The target is a DUF6894 domain-containing protein from Rhizobium, or possibly one domain of it. Its site combines a helical face, bearing both hydrophobic and acidic side chains, with neighbouring strands and loops.

Target sequence: MLYYFNLCSDDWIDIDQQGVDLPTLEDARREADRAAREMVAELVLENRRIDGLRFEIADQDGNRLETVRFRDVIRFE

The binder is a nanobody that starts as: QLQLVESGGGLVQAGGSMRLSCAASRNIISYRVGWHRQAPGKQRELVAKILLWRTDYADSVKGRFTISRDNTKNTVYLQMNSLKVEDTAVYYCAALDIVSREEYWGQGTQVTVSS

Predicted complex (target, then binder):
């Protein structure tokens, strides 16, 4: 199934116009989580804010299926 | 400051292939990187762009050009196949910081397609 990974903040949205064919929503969530962790690592190194940033995973009709917030991919324990 | 250095340009016969590289001075995971081109007497136009795995192409190059990236090398590539004389231009790499919206440009590389 095609999953679209929109990158969002409070002020803007960067729409995924291509999508990625993945077997399940779980796979899509895992991919968004991995990408978010990589981006968060770089943003932290640059001393930049990450709150408000998220991936919104959508289907081809634009229905939001899942949200992966950048702040939620960090482990504090 | 992000620095971008293009390479791979040169002279090629029509119908041939060429790959451009855009090496970044740092990790580009959070940048949207694109290739633009400017032919003599023309306005600069977007050719292709990439963010993570997301790609987009100008209609004039769709099916002939492929943008890709290698995060371990901080490098974005433009594979150009079935080249035409009208593809002759200076090709520029540009990167948009997706968070700050600041834009950075390389110096450009000449691509010349001869008939």
């Amino acid at each position: 199934m095609l999953y679209y990974f929109n990158l969002c903040s409070d002020d803007w949205i960067d729409i995924d116009q291509q999508g990625v064919d993945l077997p399940t929503l779980e796979d899509a969530r895992r991919e968004a989580d991995r990408a978010a962790r990589e981006m968060v690592a770089e943003l932290v190194l640059e001393n930049r804010r990450i709150d408000g940033l998220r991936f919104e995973i959508a289907d081809q009709d634009g229905n939001r299926l899942e949200t992966v917030r950048f702040r939620d991919v960090i482990r504090f324990e | 400051q992000l620095q971008l250095v293009e390479s791979g340009g040169g002279l090629v016969q029509a119908g041939g292939s060429m790959r451009l590289s855009c090496a970044a001075s740092r990790n580009i995971i959070s940048y949207r990187v694109g290739w633009h081109r400017q032919a003599p007497g023309k306005q600069r136009e977007l050719v292709a762009k990439i963010l993570l795995w997301r790609t987009d192409y100008a209609d004039s190059v769709k099916g002939r050009f492929t943008i890709s990236r290698d995060n371990t090398k901080n490098t974005v590539y433009l594979q150009m196949n079935s080249l035409k004389v009208e593809d002759t231009a200076v090709y520029y790499c540009a990167a948009l910081d997706i968070v700050s919206r600041e834009e950075y440009w390389g110096q450009g590389t000449q691509v010349t397609v001869s008939s």

All structures and outcomes here come from prediction, and none has been measured. Residues are numbered sequentially along each chain, not by an antibody scheme. Each step makes one mutation in the parent sequence, the best binder so far.

## Step 1: T55I

Binder T55, in CDR2, hydrogen-bonds to target Q18 through both side chain and backbone. What does isoleucine do here?

It is predicted to be harmless but is not kept. Of the two bonds, only the backbone one survives, and binder R54 loses its bond to target F5. The threonine hydroxyl seems dispensable.

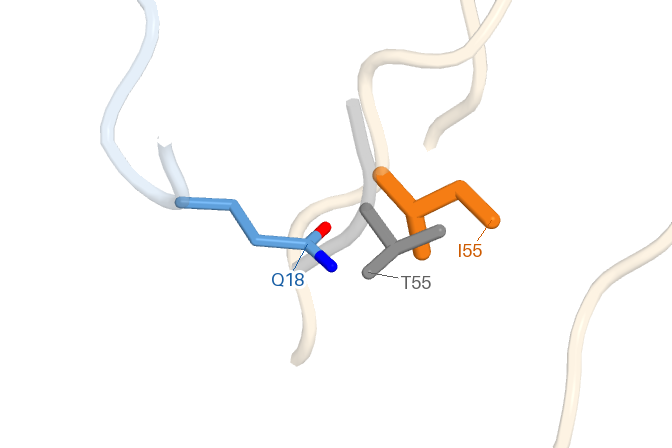
T55I beside target Q18, with the old side chain gray, the new one orange and target residues blue. Throughout, dashed lines are the polar contacts of just the one model drawn; the text goes by what most predictions agree on, which may be fewer bonds.

## Step 2: I29F

In CDR1, I29 rests against target E38, M39 and E42. How does phenylalanine compare?

It is inferior by the score, so isoleucine stays. F29 touches E38 and M39 but not E42, suggesting that the ring fits this helix less well.

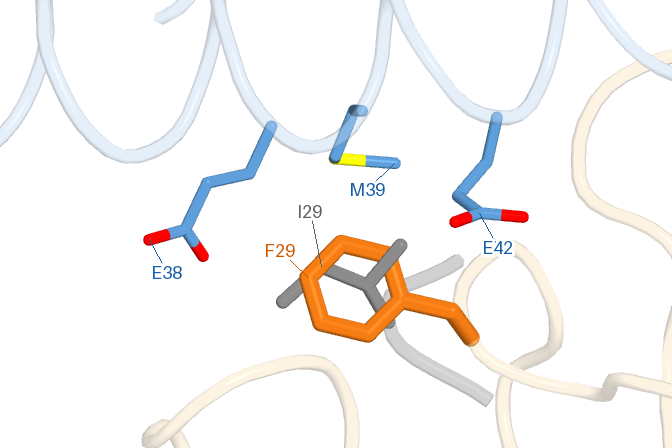
I29F with target E38, M39 and E42.

## Step 3: L52S

L52, in CDR2, makes hydrophobic contact with target A35, M39 and F55. What happens with a small, polar serine?

The modelled interface improves, and L52S enters the parent sequence. Serine only grazes the helix, but binder L51 now meets target M39, binder R54 lies against target F5, and binder R101 forms a salt bridge with target D14. Removing bulk may let the loops settle differently, outweighing losses such as binder T55's bonds to target Q18.

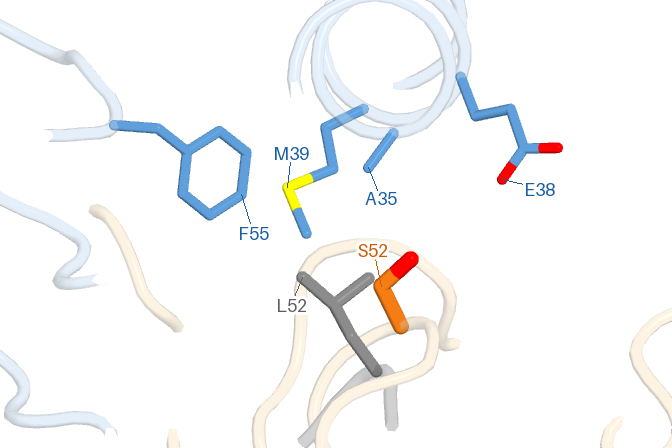
L52S with target A35, E38, M39 and F55.

## Step 4: Y57S

Y57, in CDR2, only brushes target Q18. Does shrinking it to serine matter?

The modelled interface holds steady, and the parent sequence stands. S57 has no lasting target contact, so the ring probably contributes little.

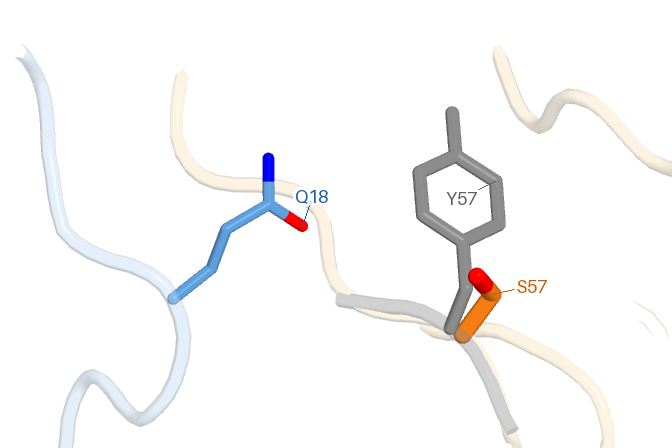
Y57S near target Q18.

## Step 5: S30T

S30, in CDR1, touches target L43. What follows from threonine's extra methyl group?

The variant is superior by the score and becomes the parent sequence. T30 reaches target M39 and E42 as well as L43, probably filling space along the helix. Binder N27 gains a hydrogen bond to target E42 and framework R69 a salt bridge to target E38, although binder V99 leaves L43.

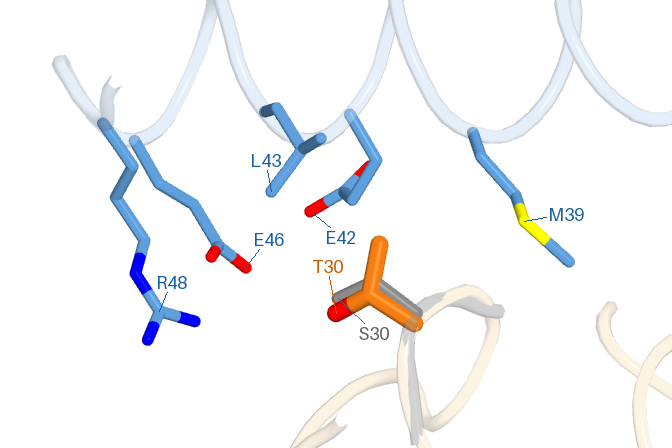
S30T with target M39, E42 and L43.

## Step 6: R32E

R32, in CDR1, lies against target D14 in a salt bridge. What does reversing its charge do?

The mutation is predicted to be harmless, though it is not adopted. E32 puts a negative charge near D14, but binder I98 and V99 gain contacts with target M39 and L43 respectively, which may compensate.

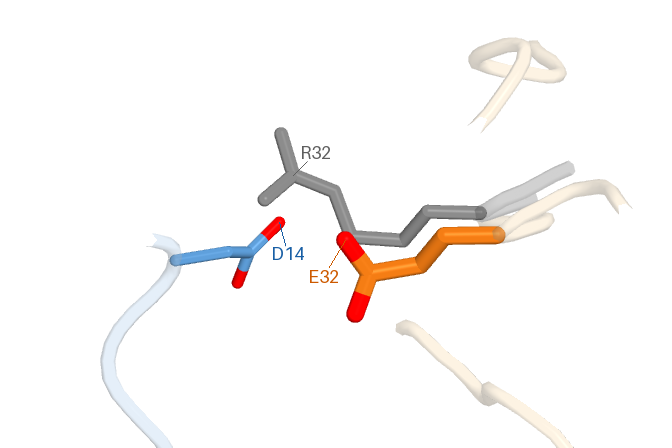
R32E beside target D14.

## Step 7: R54N

R54, in CDR2, hydrogen-bonds to the target backbone at F5 and D14, rests on F5 and D16, and pairs with D14's charge. How does asparagine fare?

The modelled interface deteriorates, so arginine stays. N54 offers just a hydrogen bond to target D16, and binder W53 loses target A35 and F55. A short, neutral side chain apparently cannot sustain arginine's network.

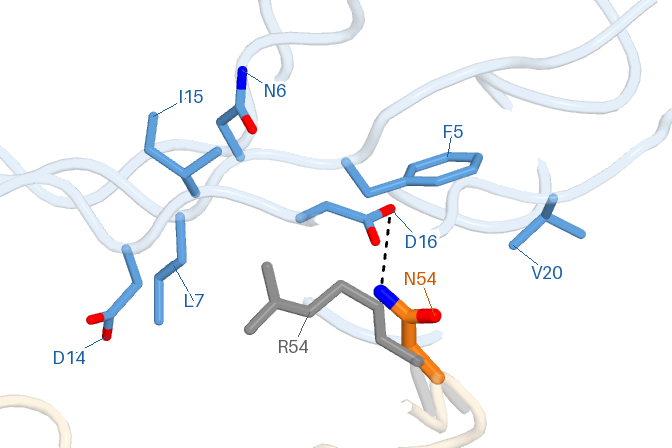
R54N with target F5, D14, I15 and D16.

## Step 8: R101E

In CDR3, R101 leans on target W12 and forms a salt bridge with D14. What is the effect of glutamate?

It is predicted to be harmful and is dropped. E101 touches and hydrogen-bonds to W12, but the bridge is gone, as is that between binder R69 and target E38. Binder K49 picks up target D14, seemingly without making up the loss.

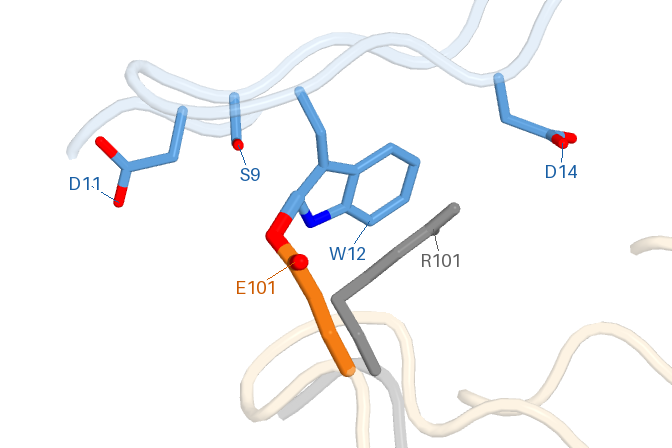
R101E with target S9, D11, W12 and D14.

## Step 9: D97I

D97, in CDR3, forms a salt bridge with target R48. What if it becomes isoleucine?

The variant is far inferior by the score and is discarded. It cannot be placed reliably on the target, so its contacts are unknown. Losing the charge pair is a plausible cause, though aspartate may also help shape CDR3.

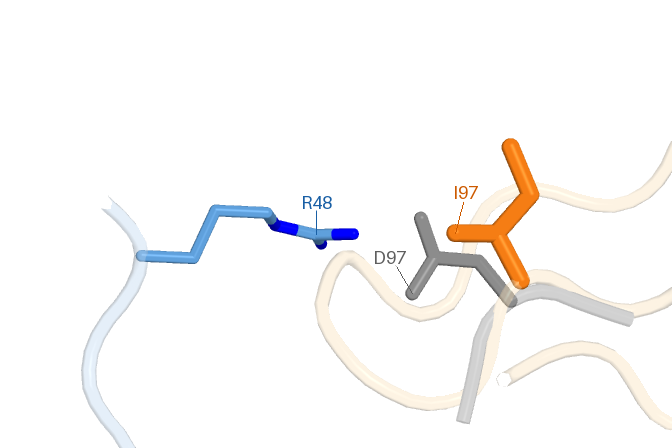
D97I near target R48, with the variant laid onto the parent sequence's pose.

## Step 10: T30G

Binder T30 sits against target M39, E42 and L43. How does glycine do in its place?

The modelled interface deteriorates, and threonine is retained. G30 makes no stable contact with the target, supporting the idea that this position needs enough side chain to reach the helix.

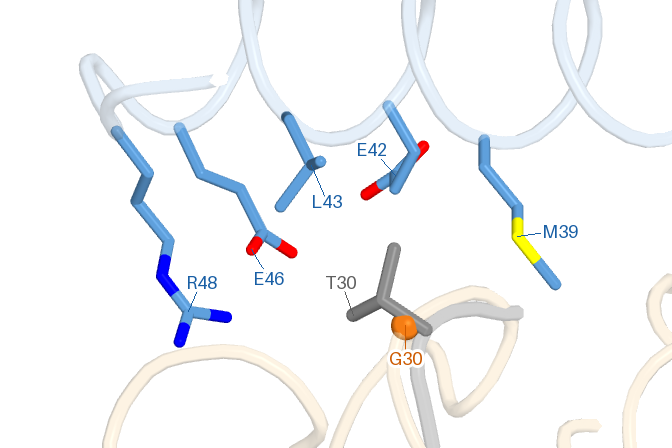
T30G with target M39, E42 and L43.

## Step 11: S100F

S100, in CDR3, scarcely reaches target R48. What does a large aromatic side chain bring?

The mutation is predicted to be harmful and is left behind. F100 does lie against R48, so the contacts do not explain the result.

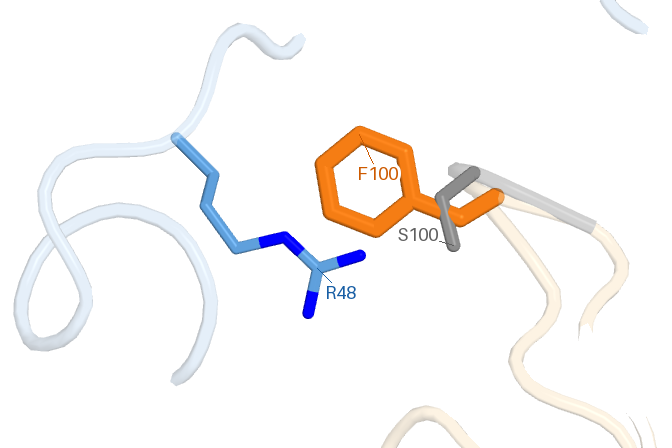
S100F beside target R48.

## Step 12: W53F

W53, in CDR2, contacts target F5, E31, A35 and F55. How does a smaller ring compare?

Phenylalanine is superior by the score and joins the parent sequence. It gives up target F55, keeps the others and adds V20 and A32, while binder V99 regains target L43. The compact ring probably sits more snugly between strands and helix.

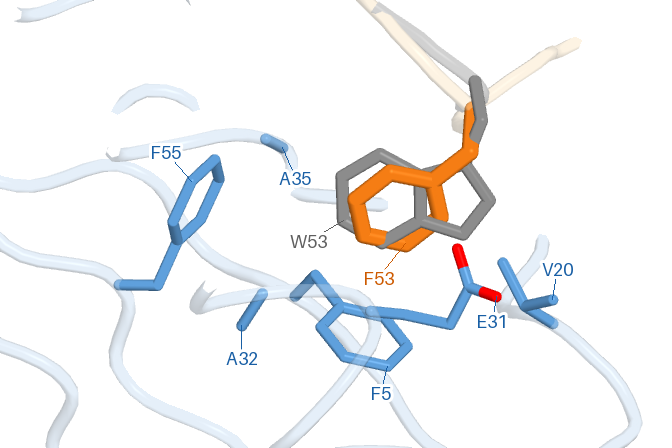
W53F with target F5, V20, E31, A32, A35 and F55.

## Step 13: R54Q

Binder R54 now bonds to the target backbone at F5, D14 and I15, still touching F5 and D16 and pairing with D14. What happens with glutamine, one carbon longer than asparagine?

The modelled interface deteriorates, and arginine remains. Q54 keeps the F5 contacts and hydrogen-bonds to D16, but loses D14 and I15. Both amides thus point to a need for arginine's reach and charge.

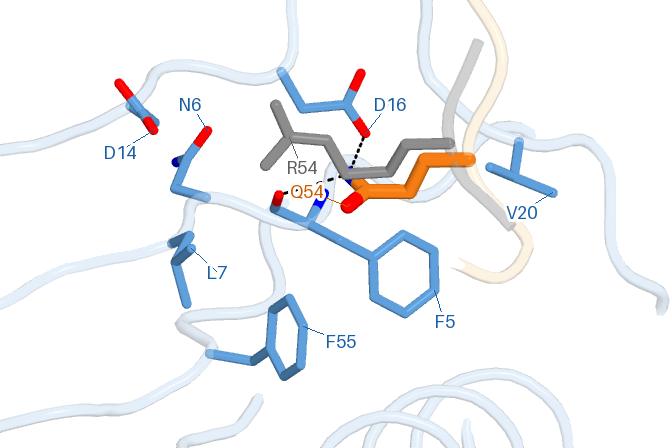
R54Q with target F5, D14 and D16.

## Step 14: T55I

In the current parent sequence, T55 merely skims target Q18. What does isoleucine do in this setting?

The two are about level by the score, so threonine stays. I55 also skims Q18, while binder D56 and Y57 gain contacts with it. This edge of the site seems tolerant.

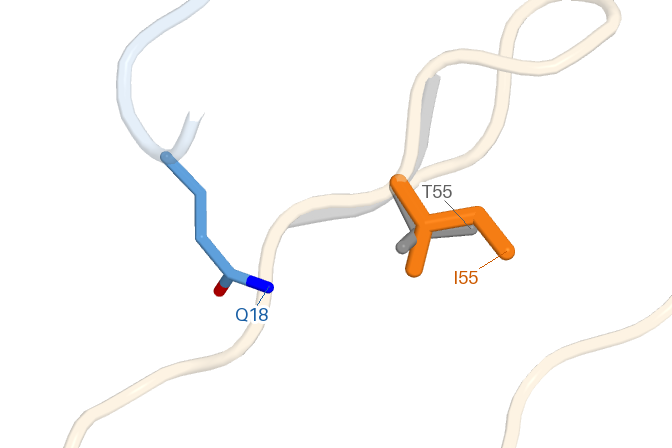
T55I near target Q18.

## Step 15: R101S

Binder R101 still touches target W12 and pairs with D14. How does a neutral serine fare?

It is predicted to be harmful and is not kept. S101 hydrogen-bonds to W12 but loses the salt bridge. New contacts elsewhere with target Q18 and W12 apparently cannot replace a long, positive side chain.

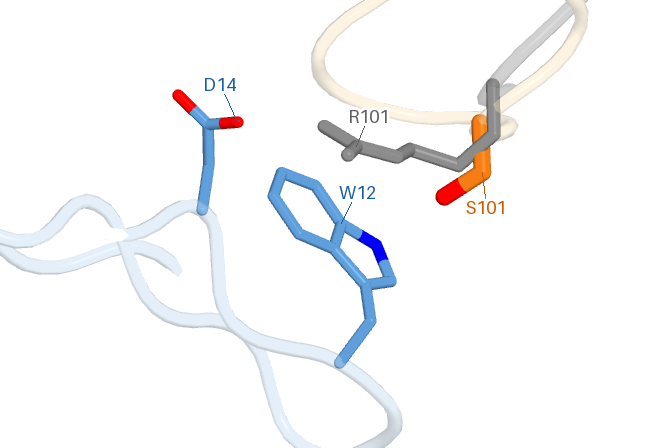
R101S with target W12 and D14.

## Step 16: R101E

With F53 now in the binder, what does glutamate do in place of R101, the partner of target W12 and D14?

It is inferior by the score, leaving the parent sequence unchanged. E101 touches and hydrogen-bonds to W12, while binder N27, R69 and V99 lose interactions with the target helix. Every replacement tried here loses this position's bridge to D14, the likeliest shared cause.

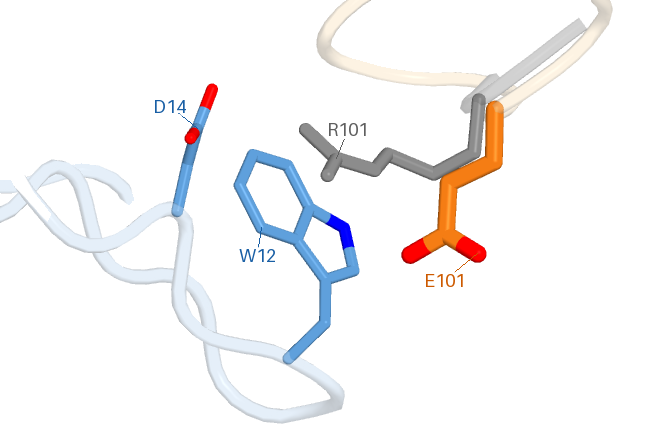
R101E with target W12 and D14.

## The resulting design

The best design carries S30T+L52S+W53F. It is far superior to the start by the score, and its interface is predicted with confidence.

Final sequence: QLQLVESGGGLVQAGGSMRLSCAASRNIITYRVGWHRQAPGKQRELVAKILSFRTDYADSVKGRFTISRDNTKNTVYLQMNSLKVEDTAVYYCAALDIVSREEYWGQGTQVTVSS

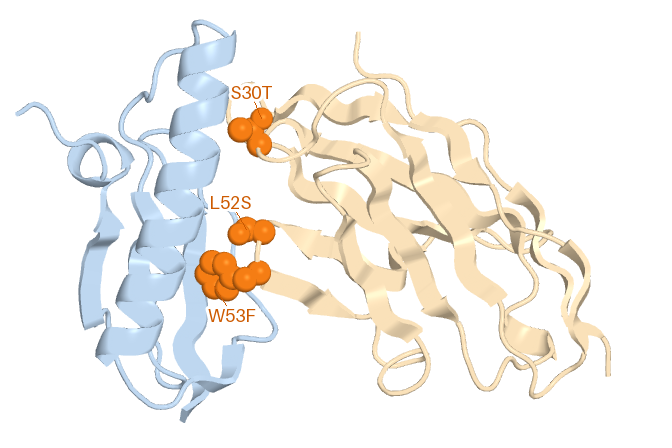
The final complex, with the target pale blue, the binder pale orange and the side chains of S30T+L52S+W53F as orange spheres.

## What this target wants

The predictions favor closely fitted packing flanked by complementary charges. Along the target helix from E38 to L43, they prefer the branched side chains of binder I29 and T30. In CDR2, they favor a small residue at 52, with L51 against target L7 and M39, and phenylalanine at 53 among target F5, V20, A32 and A35.

Around target D14, they favor arginine at binder positions 54 and 101. Opposite target R48, they favor the acidic binder D97, whose replacement brings the largest predicted setback. Not every salt bridge counts equally, since binder position 32 tolerates a charge reversal. Positions 55 and 57 also accept the mutations tried.

In the binder, the predictions argue against phenylalanine at 29 or 100, glycine at 30, neutral amides at 54, serine or glutamate at 101 and, above all, isoleucine in place of the acid at 97.